# A nanobody against an HTH HARE-type domain

The surface this nanobody comes to cover is made of two helical stretches and the loop between them, where lysines and glutamates mix with a few nonpolar side chains. It belongs to an HTH HARE-type domain-containing protein from Candidatus Edwardsbacteria. All structures and binding changes described here are computed predictions, not observations.

Target sequence: MEIVRKAPAALNLLWKEGFFKKDKSIAEVETVLHEKGYNFGSATRKALERTKFLMQKGERGNRRFIQKHPYVEIKNEKHK

Starting binder: QVQLVESGGGLVQPGRSLRLSCAASGYISTKWSRAWYRQAPGKQRELVASIYSGGTTDYADSVKGRFTISRDNGKNTVYLQMNSLKPEDTAVYYCNVPAEDYWGQGTQVTVSS

Modelled complex:
Amino acid sequence: MEIVRKAPAALNLLWKEGFFKKDKSIAEVETVLHEKGYNFGSATRKALERTKFLMQKGERGNRRFIQKHPYVEIKNEKHK
Amino acid sequence: QVQLVESGGGLVQPGRSLRLSCAASGYISTKWSRAWYRQAPGKQRELVASIYSGGTTDYADSVKGRFTISRDNGKNTVYLQMNSLKPEDTAVYYCNVPAEDYWGQGTQVTVSS
């Protein structure tokens, strides 16, 4: 199974779970991904830098990532 | 459909502690995060604490240092230890599985002298 192919999808799940409501370092992202059983190596950083729902904050070597907006999902709740 | 049932709420004096539990009636993947929300009268429901797979946690600033979320995957149960309770913590507390959008019915916590 190719672990690397899931980095963008894994970030989307973290966004859905509210993980990026507060800014996070790459190390914090890697920690939670490893806890889920994912290890994407350098692909994690690349995905974080390319992800459209995140903005980057901080200086080189201290990048942090926070969601630009709350998770956007297609509504499937019974009432709304 | 999985049902979530919260327990452990009640009336307590400020400064005291409560422990909430959230049991599930069916399988919930251990890879999914679990969360506690609360809603006070006249206010929007707010995230209190989250626990991610493997044990990483996040807390609302208002409860950080006083509340601790934990999980027991073997019992399919999530806990919220609430220490140093304040009147501002009065609310209905709900457990939630964000990835599946499962919610419990809520348990009332009232902190009052």
């Amino acid at each position: 199974m190719e672990i690397v192919r899931k980095a963008p999808a894994a970030l989307n799940l973290l966004w859905k779970e509210g993980f990026f409501k507060k800014d996070k370092s790459i190390a914090e992202v890697e920690t939670v991904l490893h806890e889920k059983g994912y290890n994407f190596g350098s692909a994690t950083r690349k995905a974080l830098e390319r992800t459209k729902f995140l903005m980057q904050k901080g200086e080189r070597g201290n990048r942090r990532f926070i969601q630009k907006h709350p998770y956007v999902e297609i509504k499937n709740e019974k009432h709304k | 459909q999985v049902q979530l049932v919260e327990s452990g709420g009640g009336l307590v004096q400020p400064g005291r502690s409560l422990r909430l539990s959230c049991a599930a009636s069916g399988y919930i993947s251990t890879k999914w995060s679990r969360a506690w929300y609360r809603q006070a009268p006249g206010k929007q429901r707010e995230l209190v604490a989250s626990i991610y797979s493997g044990g990483t946690t996040d807390y609302a600033d208002s409860v950080k240092g006083r509340f601790t979320i934990s999980r027991d995957n073997g019992k399919n149960t999530v806990y919220l230890q609430m220490n140093s309770l304040k009147p501002e913590d009065t609310a209905v507390y709900y457990c939630n599985v964000p990835a599946e959008d499962y919610w419990g019915q809520g348990t009332q916590v009232t902190v009052s002298s």

Numbering runs sequentially along each chain and follows no antibody scheme. Each step mutates the parent sequence, meaning the best design so far, and is judged against it. Mutations are always in the binder.

## The binder's CDR loops

Step 1 makes K31E/S53R/D101Y, changing a charge in each of the three CDR loops. The starting binder has no reliable placement on the target, so the old residues have no known partners. This form is predicted to grip the target less tightly. It cannot be placed reliably either, and is dropped.

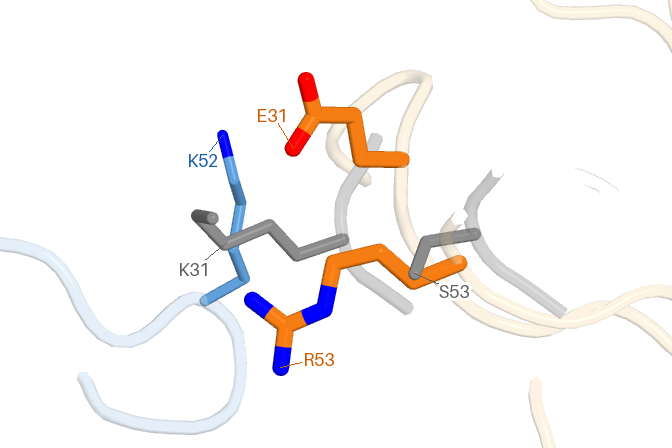
K31E/S53R near target Lys52, with the old binder laid onto the new pose, old side chains gray, new ones orange and target residues blue. Each close-up shows one of several predicted models, with close polar atoms joined by dashes; a bond that most other predictions lack is treated as absent in the text.

Step 2, W32T/S33D/D101G, removes a large aromatic ring, adds an acid to CDR1 and takes one from CDR3. The way I read the prediction, this is a loss for binding. With the pose still uncertain, no contact explains it.

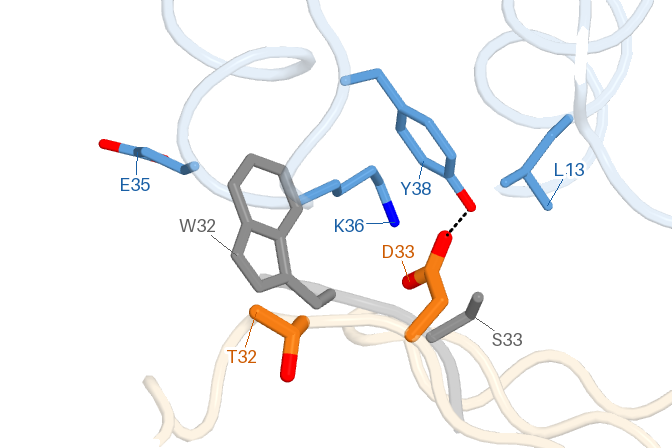
S33D/W32T near target Leu13, Glu35, Lys36 and Tyr38, with the old binder laid onto the new pose.

Step 3, G54S/D58Y, gives a CDR2 glycine a side chain and trades an acid for an aromatic ring. In our computational screen, the pair is predicted to weaken binding. No dependable interface emerges.

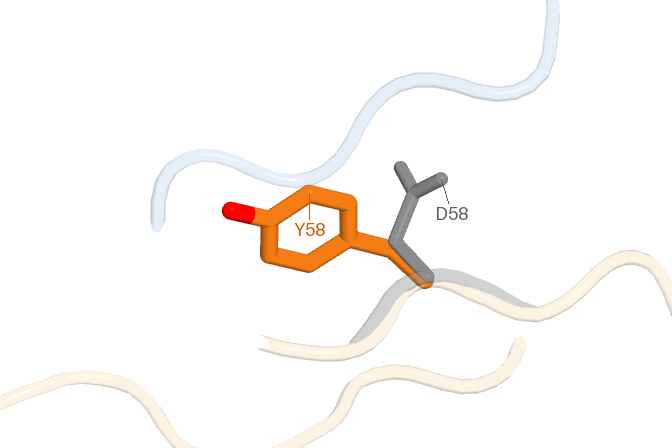
D58Y, with the old binder laid onto the new pose and no target residue near enough to draw.

Step 4, Y52D/G55S/D58F, moves the acid in CDR2 to position 52, puts a ring at 58 and replaces another glycine. Modeling suggests that the binder loses affinity. Its placement is too uncertain to say why.

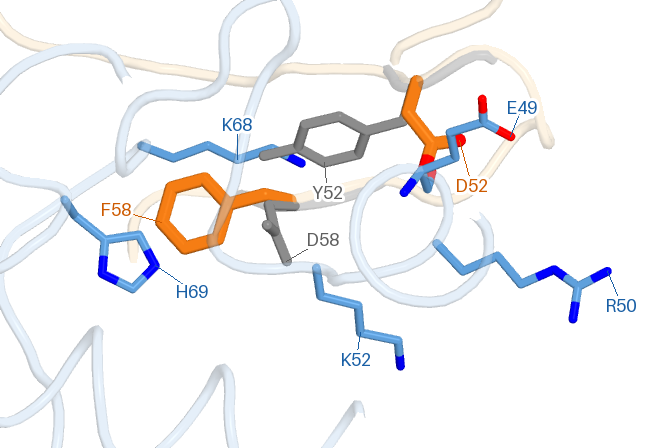
D58F/Y52D near target Glu49, Arg50, Lys52, Lys68 and His69, with the old binder laid onto the new pose.

Step 5, S33T, keeps a CDR1 hydroxyl and adds a methyl branch beside it. Once S33T is introduced, the nanobody is predicted to become a weaker binder. The extra bulk may be unwelcome, though there is no trustworthy pose to confirm it.

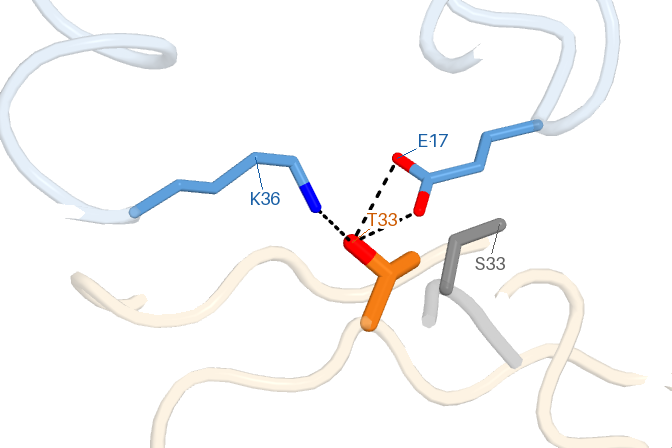
S33T with target Glu17 and Lys36.

Step 6, D58W, replaces a short acid with the largest aromatic side chain. In silico, affinity declines relative to the parent sequence. Without a settled pose, the lost charge and the added bulk are both possible causes.

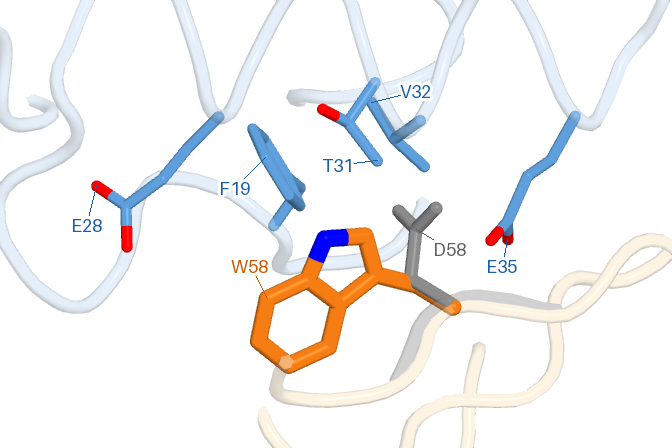
D58W near target Phe19, Glu28, Val32 and Glu35, with the old binder laid onto the new pose.

Step 7, Y52V/S53L/G55V, lines CDR2 with aliphatic side chains. This form is expected to hold the target less tightly. The added nonpolar surface yields no defined interface, and the starting binder remains the parent sequence.

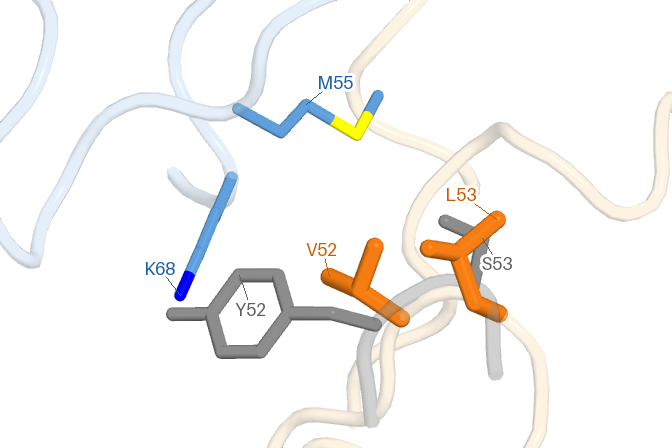
Y52V/S53L near target Met55 and Lys68, with the old binder laid onto the new pose.

## The middle of CDR1

Step 8, S33A, removes the hydroxyl from binder Ser33, which has no assignable contact. As I read the prediction, this is a gain for binding, and it is carried forward. The binder now has a defined pose, in which Ala33 rests against target Glu17 and hydrogen-bonds to it through its own backbone.

Threonine at this position fared worse, as did aspartate among other mutations. A reasonable inference is that a small, nonpolar side chain lets the backbone approach the glutamate. Side-chain choice can matter even where the main chain makes the bond.

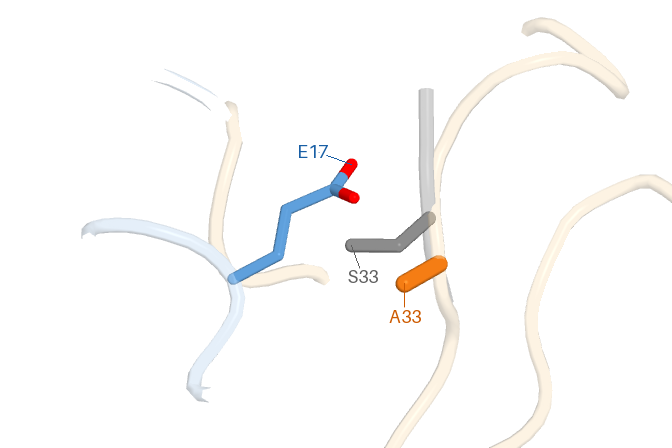
S33A with target Glu17.

Step 9 makes K31I/W32Y. Binder Lys31 hydrogen-bonds to target Lys36 through its backbone and also bonds to that residue's backbone, while Trp32 lies against target Met1 and Leu13. In our screen, the pair is predicted to strengthen binding greatly, and both mutations join the parent sequence.

Ile31 keeps its backbone bond to target Lys36. Tyr32 still contacts target Leu13 and adds a hydrogen bond to the backbone of target Met1. Removing a positive charge beside a target lysine may help, as may a smaller side chain at 32, but neither mutation is tested alone.

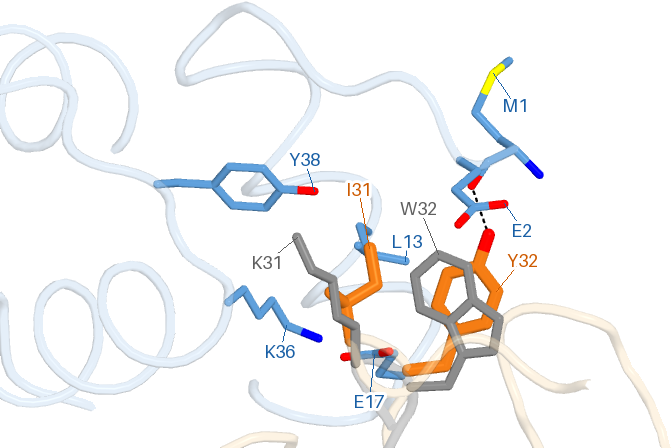
W32Y/K31I with target Met1, Leu13, Glu17 and Lys36.

## CDR1 and CDR2 across the target's helices and loop

Step 10 makes Y52W. Binder Tyr52 sits against target Phe19 and Val32 and hydrogen-bonds to the Phe19 backbone. Modeling suggests a large loss of affinity. Trp52 contacts target Val32 and Lys36 in a shifted pose, binder Tyr32 loses its bond to target Met1, and binder Thr56 leaves target Val32. Tryptophan is larger and lacks the hydroxyl, so it probably cannot anchor in the same place.

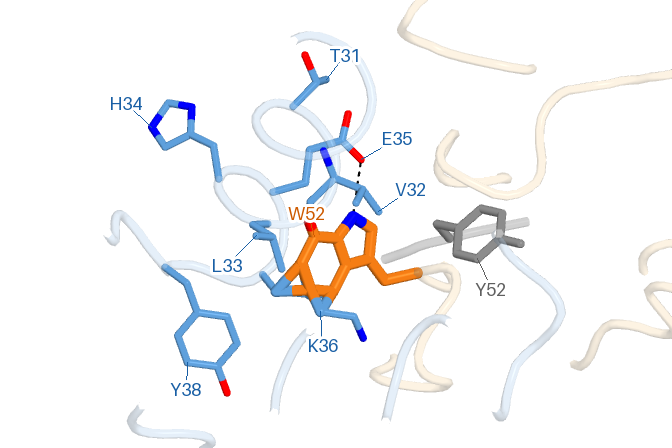
Y52W with target Val32, Glu35, Lys36 and Tyr38.

Step 11 makes Y32M/A33T/Y52V. Binder Tyr32 touches target Met1 and Leu13, Ala33 touches target Glu17, and Tyr52 touches target Phe19 and Val32. This form is predicted to grip far less tightly, and it no longer has a reliable pose. Branching at 33 and loss of the phenol ring at 52 are plausible causes, though their shares cannot be separated.

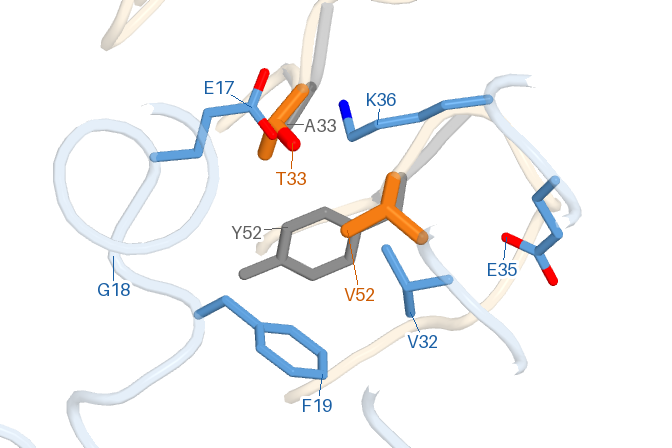
A33T/Y52V laid onto the earlier pose, with target Glu17, Gly18, Phe19 and Val32.

Step 12 makes I31Y/G54L/E100P. The backbones of binder Ile31 and Gly54 bond to target Lys36 and Glu35, respectively, while Glu100 has no lasting contact. The way I see it, the prediction is a large loss for binding.

Tyr31 and Leu54 keep those bonds and add packing against the same partners, and Pro100 finds no steady partner. Elsewhere, binder Tyr52 loses its bond to the target Phe19 backbone, and binder Ala99 exchanges a backbone bond to target Lys16 for simple contact. The extra packing apparently fails to repay the lost hydrogen bonds.

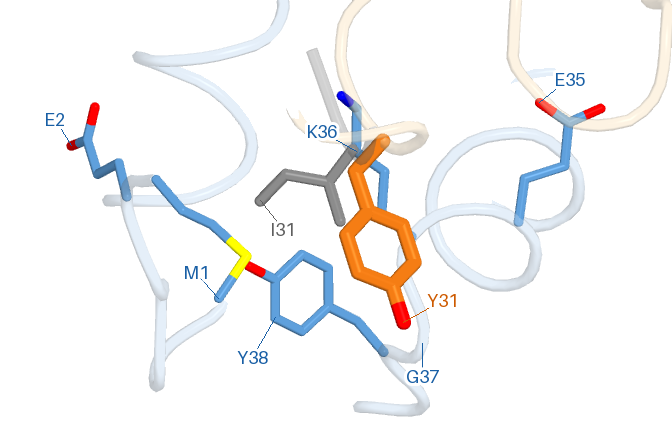
I31Y with target Met1, Glu35, Lys36 and Tyr38.

Step 13, Y32F/Y52S, alters the two tyrosines that bond to the backbones of target Met1 and Phe19. Our screen predicts much weaker binding, and the placement becomes uncertain. Phenylalanine keeps a ring without a hydroxyl, whereas serine keeps a hydroxyl with little reach, so neither is likely to reproduce the old bond.

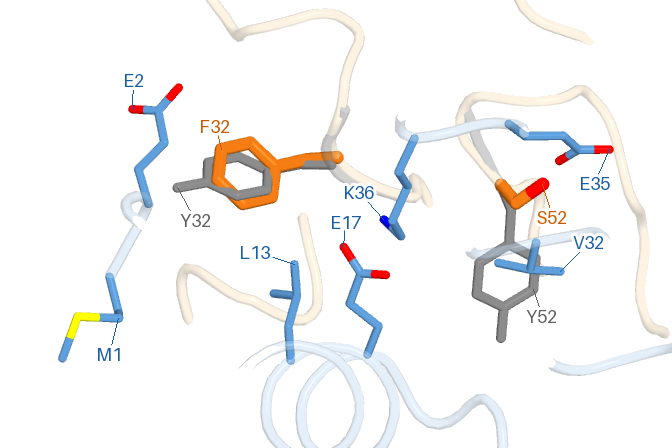
Y32F/Y52S laid onto the earlier pose, with target Met1, Leu13, Glu17 and Val32.

## The CDR2 turn and its neighbors

Step 14 makes G54E/T56A/D58S. Binder Gly54 and Thr56 hydrogen-bond to target Glu35, Thr56 also touches target Val32, and Asp58 forms a salt bridge with target Lys24. With these mutations, the nanobody becomes a far weaker binder in the model and has no dependable pose. Putting an acid near target Glu35 while removing a salt bridge and a hydroxyl could explain this, but no single cause is isolated.

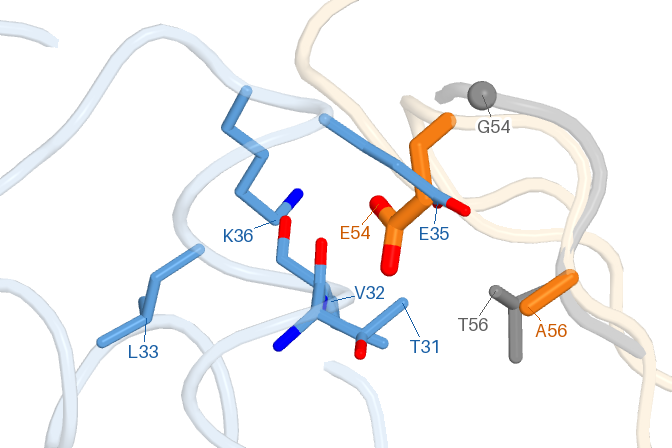
G54E/T56A laid onto the earlier pose, with target Val32, Glu35 and Lys36.

Step 15 makes Y32L/S53A/T56H, still on the parent sequence from step 9. Binder Tyr32 contacts target Met1 and Leu13, Ser53 bonds to the target Glu35 backbone, and Thr56 contacts target Val32 and Glu35. In silico, affinity improves, and all three mutations are kept.

Leu32 only grazes target Glu17 and Lys36, Ala53 nestles against target Glu35 and Lys36, and His56 lies on target Phe19 and Lys24. Binder Gly54 loses its bond to target Glu35. Binder Tyr52 leaves target Val32 for Glu17 and Gly18, gaining a bond to the Gly18 backbone. Closer engagement of the target's loop seems to outweigh what is given up, and the bond to target Met1 appears dispensable in this setting.

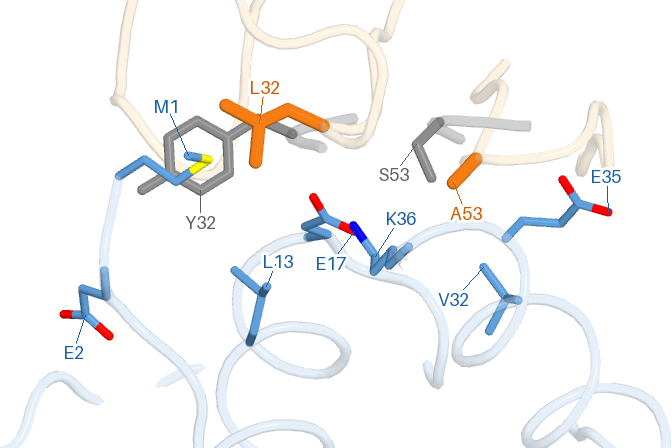
Y32L/S53A with target Met1, Leu13, Glu17, Glu35 and Lys36.

Step 16, H56T, restores threonine where histidine contacts target Phe19 and Lys24. This form is predicted to grip less tightly, so His56 stays. Thr56 returns to target Val32 and Glu35, and binder Gly54 regains its bond to that glutamate. Binder Tyr52 goes back to target Val32, giving up Glu17 and Gly18. This single reversal shows that histidine contributes in the model, probably in part by steering Tyr52 toward the target's loop.

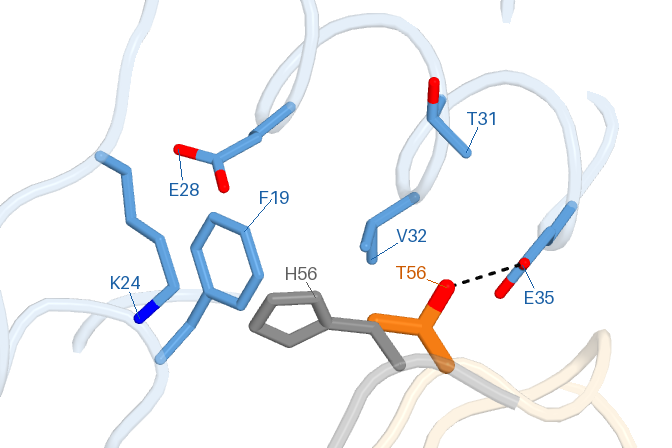
H56T with target Phe19, Lys24, Val32 and Glu35.

Step 17, G54Y, puts a large ring on a glycine that only brushes target Glu35. I read the computed result as a large loss for binding. Tyr54 scarcely reaches target Glu35 and Lys36, while binder His56 and Asp58 lose their packing against target Lys24 and Lys22, respectively. Glycine allows backbone angles that other residues resist, so it may preserve the shape of this turn. That fits the predicted losses with serine, leucine and glutamate here, although each came with other mutations.

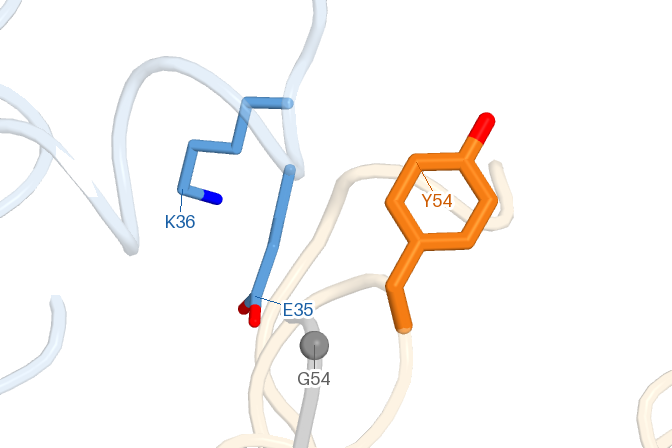
G54Y with target Glu35 and Lys36.

Step 18 makes Y52F/P98D. Binder Tyr52 lies along target Glu17, Gly18 and Phe19, bonding to the backbones of the latter two, and binder Pro98 rests on target Glu17. Modeling suggests that the binder loses a great deal of affinity, and no reliable pose remains. Phenylalanine cannot make tyrosine's side-chain hydrogen bonds, and Asp98 would bring a negative charge near the target glutamate. Either could be responsible.

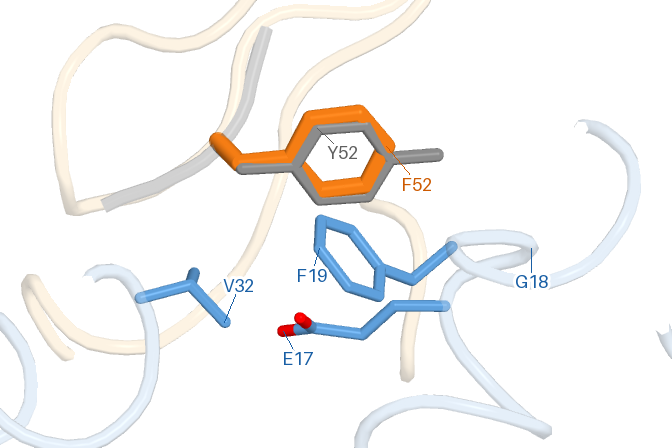
Y52F laid onto the earlier pose, with target Glu17, Gly18, Phe19 and Val32.

## The whole interface

The best design comes from step 15 and carries K31I/W32L/S33A/S53A/T56H relative to the start. It is predicted to bind far better than the starting nanobody, through a confidently modeled interface.

Final binder: QVQLVESGGGLVQPGRSLRLSCAASGYISTILARAWYRQAPGKQRELVASIYAGGHTDYADSVKGRFTISRDNGKNTVYLQMNSLKPEDTAVYYCNVPAEDYWGQGTQVTVSS

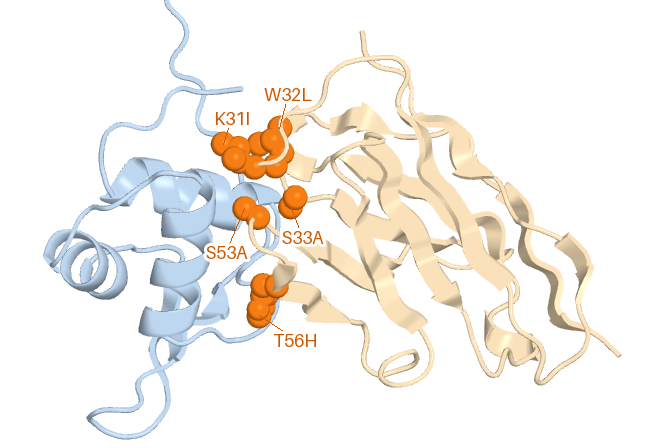
The final complex, with the target pale blue, the binder pale orange and side chains that differ from the start as orange spheres.

The predictions favor a binder whose CDR2 settles onto the target's loop. That means tyrosine at 52, with a ring for packing and a hydroxyl for the backbone of target Gly18 and Phe19, and histidine at 56 against target Phe19 and Lys24. They favor alanine at 33, beside target Glu17, and glycine at 54. Nonpolar Ile31 and Ala53 suit the area around target Lys36, though neither is tested alone.

Around this center, binder Asp58 and Asp61 form salt bridges with target Lys24 and Lys22, respectively, and the binder Tyr59 backbone also bonds to Lys22. Binder framework residues Tyr37 and Leu47 meet target Lys21, while Pro98 and the Ala99 backbone hold target Glu17 and Lys16. The separate worth of these contacts is untested.

The predictions argue against replacing binder Tyr52, enlarging positions 33 or 54 and, less certainly, putting acids beside target Glu17 or Glu35. They favor preserving the hydrogen bonds to the target's loop backbone over adding bulk.